Researcher: The target is the Listeria protein Lmo2424: MRTAQKKGEDFVVFFFTPMCGSCQIASRLVDVVIEADGIQTEVAKVNLNYVPDIAQSLEITSVPALVKFKNGQPADLSYQLHDATAIFEFLYSE

The starting antibody Fv, with its heavy (H:) and light (L:) chains each numbered sequentially, is: VH: EVQLVQSGPELKKPGASVKVSCKASGYTFTDHDINWVRQAPGQGLEWMGWIIPYDGETTYADDFKGRFVFSLDTSVSTAYLQISSLKAEDTAVYYCERISVELNWGQGTLVTVSS VL: DIQVTQSPSSLSASVGDRVTITCITSTDEEIELNWYQQKPGKVPKLLISGASTLQPGVPSRFSGSGSGTDFTLTISSLQPEDVATYYCLQALGGLLTFGQGTKVEIK

Modelled complex:
């Protein structure tokens, strides 16, 4: 994640915590969405407790969360990870 | 301002049922998971499982599959733990916990099962 | 079948002593390990997440280390307010397991 930011890459991060049950469900839905279309969008899965500085700078207030990065910079944030359609629309919009 | 306020202590006989409530305030109830944790007197913490208020999905730890049921009433922002066919070994403090970026614990509910 | 073995079950130490608590898992695959403090009559408090990340407001005398299956919580100089029971927590695939706890007392 930090290395990809410094290189100016486009990527997506899925933020979770180990105690979060809904994060487990959302993580599976993310995998299903990526596999269903054969799309090679890179989604890194990051335990928020290892990156409290990033959580604060991105103003992440809830888990699970998806954050899009464009050119190494945060571009969009979603907490709407309850169904595959919402995740698909977030990953492949704009 | 996040608060989880649990119902008061319960004294029950073996074979009875109990329903512990956990009323949430200070946040959008459906946005965060509720975790249940048990602690028998003088003993350690035991994870019981979680419930997702958004859709009601549950997961129970193996030792808590059966007589232990998590439920919700989203209209009053309240999670419930129901224990049926109470046994003496169910005597414990039961905690609810909100799982978010921050962790918030209820104050605990003592359930005592005694003949 | 993830097991978490915490040791010792209790210890007694003097103010200023270095205290070490160990947590051992039966697997190293994709687990996360956290440390909690529970003072008598209080609810548990998260001290360290992800083996080594100190939570905000936690004194710097607390530290965590380890990887694989062997994890350690260290209190570099025990203080009177550190009297508590300490628990490790392992998460794997959304399933949580507490260690048995370590009761720390001042002697």

Modeller: All structures and substitution effects here come from prediction, not measurement.

Researcher: For the first trial, rate E to L at position L:32 as a change to binding.

Modeller: Very harmful, the prediction says. This CDR-L1 glutamate rests against target P18, and with leucine the antibody has no reliable placement. The site may need a polar tip that leucine lacks.

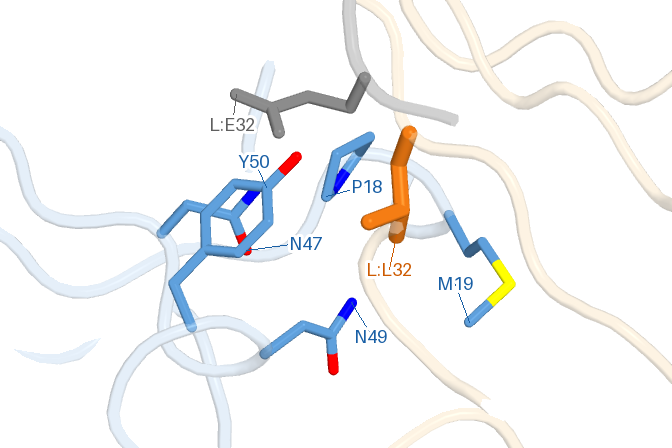
E to L at L:32 near target P18, M19 and N47, with the old side chain gray, the new one orange and target residues blue. The close-ups each come from a single predicted structure, whose polar contacts are dashed; a bond that most other predictions lack is treated as absent in the text.

Researcher: Does V to A at position H:101 enhance binding?

Modeller: No, predicted binding falls sharply. The CDR-H3 valine lies against target loop residues I60, T61 and S62. Alanine is probably too short to cover them, and the pose becomes uncertain.

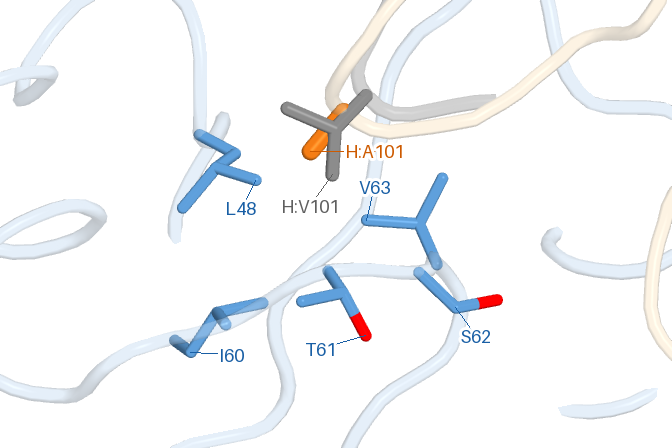
V to A at H:101, beside target I60, T61 and S62.

Researcher: How does I to F at position H:52 alter recognition?

Modeller: Predicted recognition improves, making this the running best. In CDR-H2, isoleucine contacts target S22; phenylalanine keeps that and reaches H82, while H:E57 settles against target I25. The broad ring seems to span this surface better.

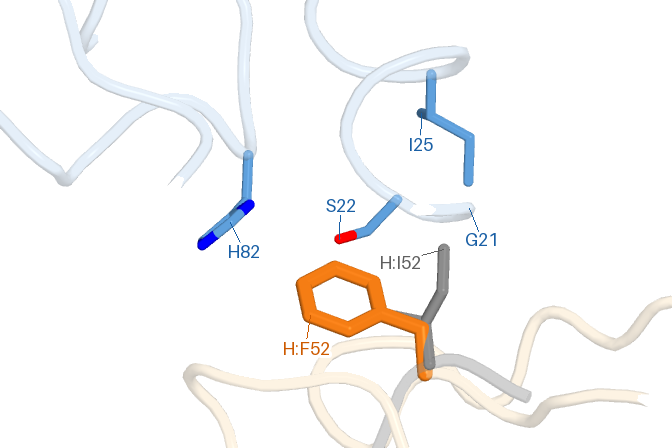
I to F at H:52, with target S22, I25 and H82.

Researcher: Rate L to D at position L:92.

Modeller: Most likely neutral, so leucine stays. Either side chain only grazes target P18 from CDR-L3, which may be why adding a charge matters so little.

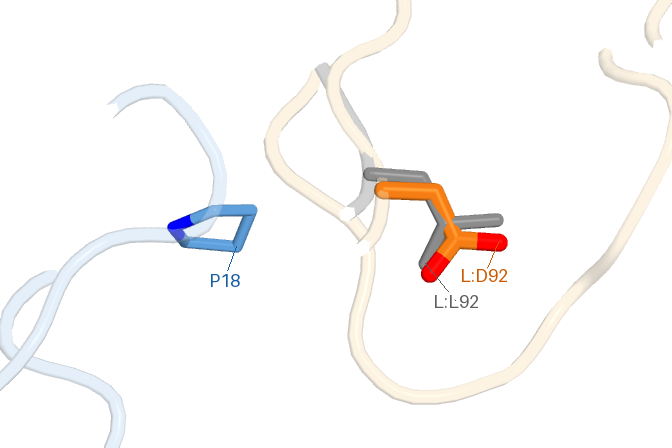
L to D at L:92, near target P18.

Researcher: Does F to L at position H:52 enhance binding?

Modeller: No, it greatly reduces predicted binding. The ring's contacts with target S22 and H82 give way to an unresolved pose. Leucine and isoleucine both trail phenylalanine, suggesting that shape matters beyond hydrophobicity.

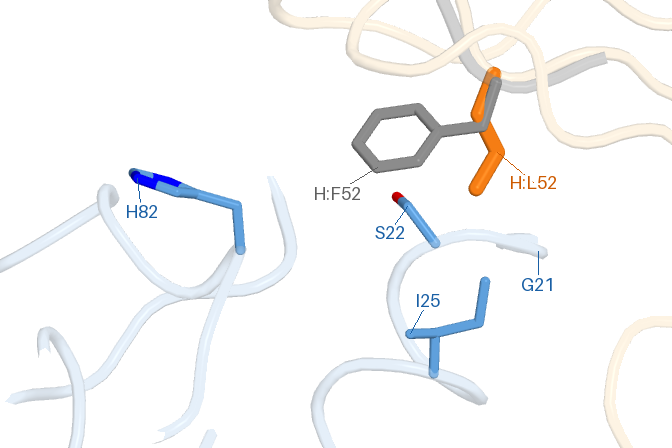
F to L at H:52, with target S22 and H82.

Researcher: How does W to I at position H:50 alter recognition?

Modeller: It becomes far worse in the prediction. The CDR-H2 tryptophan lies over target G21, and with isoleucine no dependable complex emerges. Glycine leaves backbone exposed, which a large flat ring probably covers better.

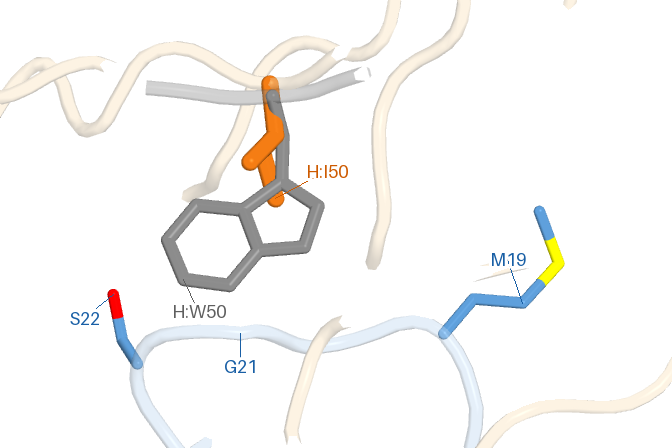
W to I at H:50, beside target M19, G21 and S22.

Researcher: Rate three substitutions together: F to N at H:52, I to S at H:99 and L to F at L:89.

Modeller: Very harmful, most likely. The ring against target S22 and H82 is removed, and H:I99 and L:L89, both touching target M19, change size. The pose is uncertain, and the blame cannot be divided.

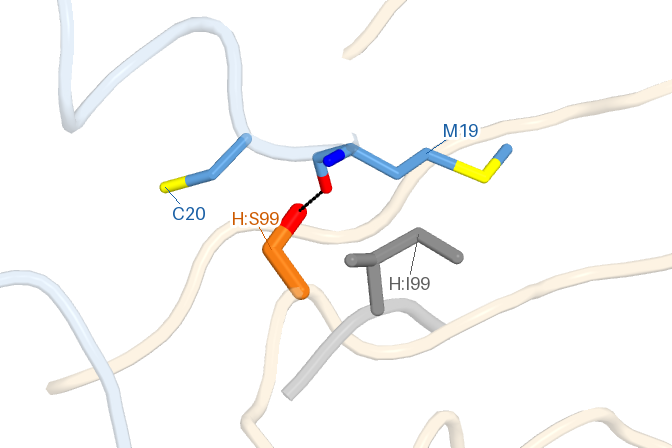
I to S at H:99, with target M19 and C20.

Researcher: Does combining D to S at H:31, G to D at L:94 and L to T at L:95 enhance binding?

Modeller: No, predicted binding drops steeply. Beforehand, H:D31 has no stable contact, L:L95 brushes target P18, and L:G94 forms a backbone-to-backbone hydrogen bond with P18. The variant cannot be placed reliably. Replacing glycine might strain CDR-L3, but that substitution is not isolated.

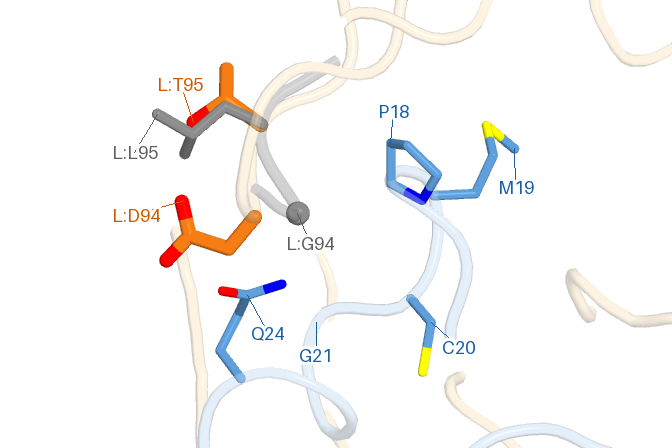
G to D at L:94 and L to T at L:95, laid onto the earlier design's pose near target P18 and M19.

Researcher: How does S to D at position H:100 alter recognition?

Modeller: Modelled recognition improves, and this becomes the running best. The CDR-H3 serine only skims target T61 and S62, whereas aspartate lies against S62 and hydrogen-bonds to it and to the V63 backbone. Those bonds apparently outweigh L:E32 losing its contact and backbone hydrogen bond with target M19.

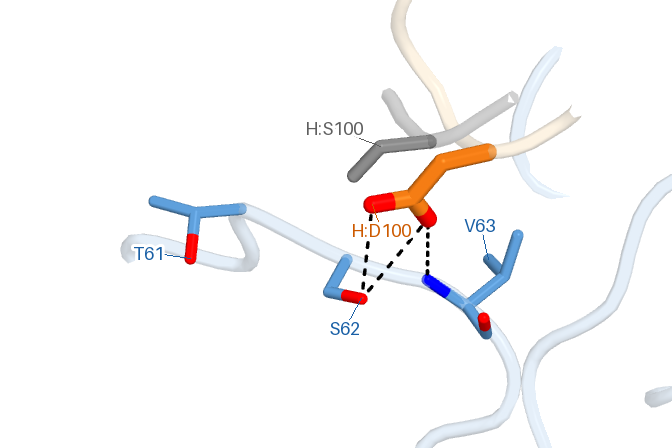
S to D at H:100, with target T61, S62 and V63.

Researcher: Rate D to H at H:31, L to G at H:103 and N to Y at L:34, together.

Modeller: Expected to be very harmful. In the running best, H:D31 hydrogen-bonds to target H82, H:L103 presses on target M19 and L:N34 lightly touches it. The variant has no clear pose. A lost bond, a cavity or crowding could each contribute.

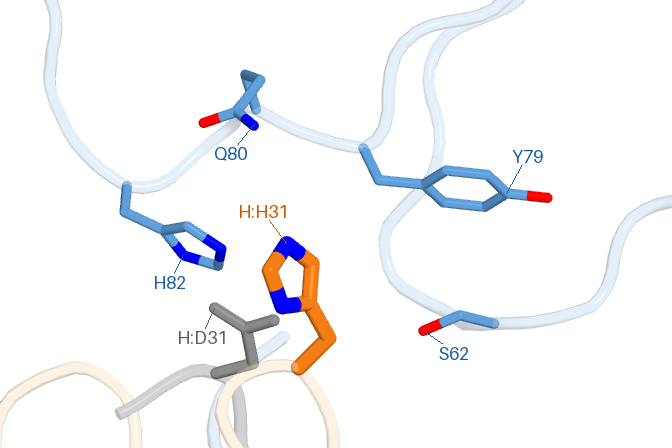
D to H at H:31, near target S62 and H82.

Researcher: Does Y to K at position H:54 enhance binding?

Modeller: No, it reduces predicted binding. Lysine still contacts target H82, and H:D33 gains packing against target S22, but a flexible, charged chain probably suits histidine less well than tyrosine's ring.

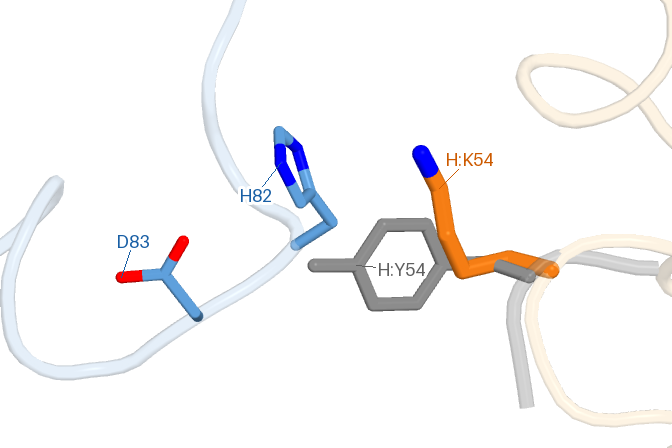
Y to K at H:54, beside target H82 and D83.

Researcher: How does T to P at position L:53 alter recognition?

Modeller: It improves in the prediction, so proline joins the running best. Both residues only graze target N49. Elsewhere, L:E32 gains a hydrogen bond to target N47, while the L:I31 backbone loses one to target Y50. Proline may stiffen CDR-L2, but the contacts do not clearly explain the gain.

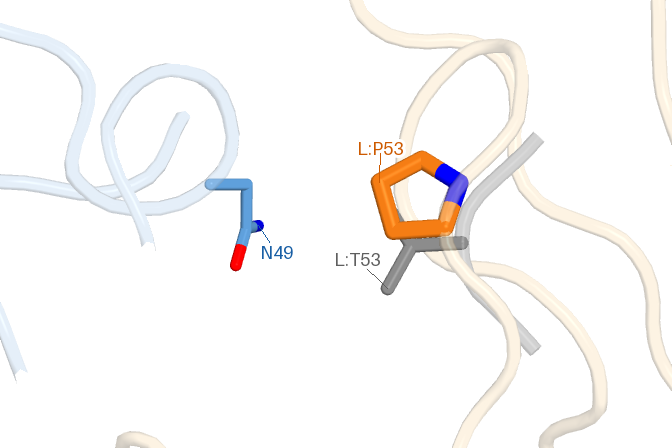
T to P at L:53, near target N49.

Researcher: Rate Q to R at position L:55.

Modeller: Neutral, most likely, and glutamine stays. Neither residue keeps a steady contact with the target here, so the new charge presumably finds no partner.

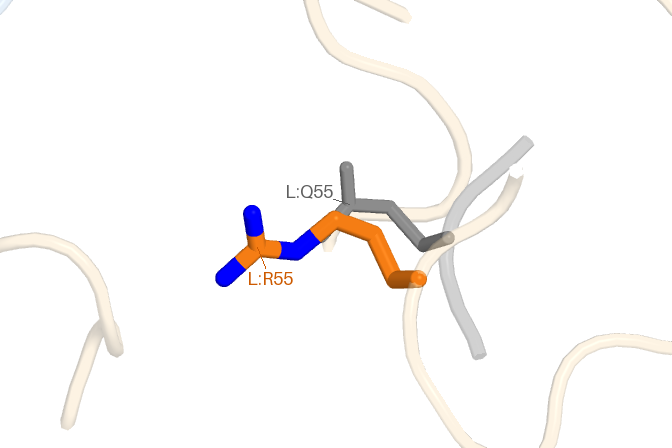
Q to R at L:55, with no target residue close enough to draw.

Researcher: Does I to T at position H:99 enhance binding?

Modeller: No, predicted binding is much weaker. Threonine keeps the CDR-H3 contact with target M19 and adds C20, but H:D33 loses its hydrogen bond to the target's G21 backbone. With these neighbours, a smaller, polar residue may seat the methionine less well.

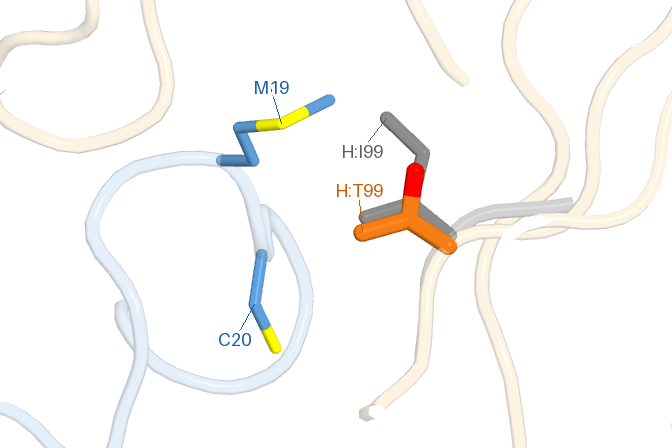
I to T at H:99, with target M19 and C20.

Researcher: How does recognition change with E to V at H:57, I to T at H:99 and L to N at L:96?

Modeller: It worsens greatly in the model. Valine keeps the contact with target I25 but loses glutamate's salt bridge to R28. Threonine touches target M19 and C20, while asparagine only brushes P18 and M19, where leucine sat against M19. Threonine alone already fares badly, so the salt bridge's share is unclear.

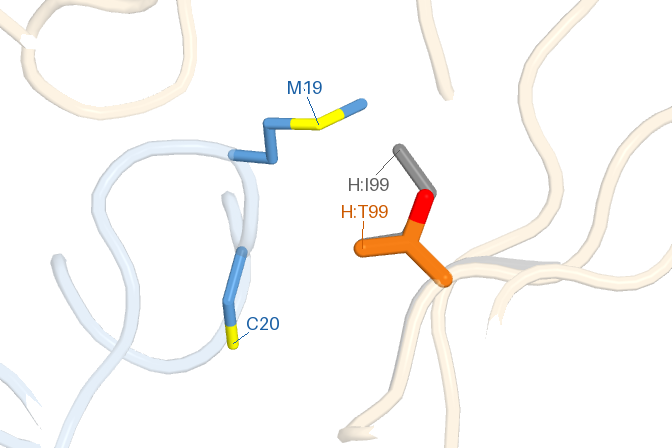
I to T at H:99 in the triple variant, beside target M19 and C20.

Researcher: Rate I to T at H:99, L to I at H:103 and L to N at L:96, together.

Modeller: Beneficial, most likely, giving a new running best. H:T99 and L:N96 both contact target M19, while position H:103 loses its steady contact with it. H:N35 and H:E97 now close against M19, with H:N35 hydrogen-bonding to its backbone. In exchange, H:V101 loses target V63, and L:E32 its packing and hydrogen bond with target N49.

The pocket seems to rearrange around the methionine. Compared with the previous trial, this variant both retains H:E57 and adds H:I103, so no single substitution earns the credit.

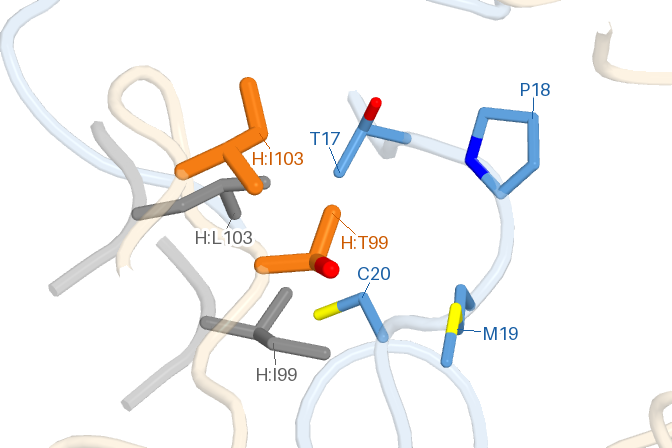
I to T at H:99 and L to I at H:103, with target P18, M19 and C20.

Researcher: Which design is best overall?

Modeller: That last one, with a confident modelled interface and far better predicted binding than the start. It carries H:F52, H:T99, H:D100, H:I103, L:P53 and L:N96.

Its sequence is: VH: EVQLVQSGPELKKPGASVKVSCKASGYTFTDHDINWVRQAPGQGLEWMGWIFPYDGETTYADDFKGRFVFSLDTSVSTAYLQISSLKAEDTAVYYCERTDVEINWGQGTLVTVSS VL: DIQVTQSPSSLSASVGDRVTITCITSTDEEIELNWYQQKPGKVPKLLISGASPLQPGVPSRFSGSGSGTDFTLTISSLQPEDVATYYCLQALGGLNTFGQGTKVEIK

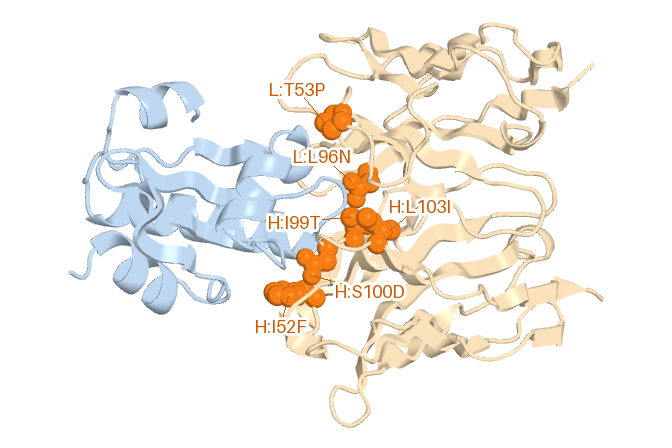
The final complex, with the target pale blue, the binder pale orange and side chains that differ from the start as orange spheres.

Researcher: What does this target want from a binder?

Modeller: The predictions favor enclosing target M19 between both chains, using H:N35, H:E97, H:T99, L:L89 and L:N96, with a hydrogen bond to its backbone. This fairly polar lining works as a set; threonine at H:99 alone is unfavorable.

They favor aromatic rings at H:50, H:52 and H:54 across target G21, S22, I25 and H82. Acidic residues suit H:33 for the G21 and S22 backbone, H:100 for S62 and the V63 backbone, and L:32 for N47. H:E57 pairs with target R28, though its contribution is not isolated. Valine at H:101 covers target T61 and S62, and proline is preferred to threonine at L:53, beside N49 and Y50.

The predictions argue against replacing those rings with non-aromatic side chains, shrinking H:101 or putting leucine at L:32. New charges at L:55 and L:92 offer no predicted gain.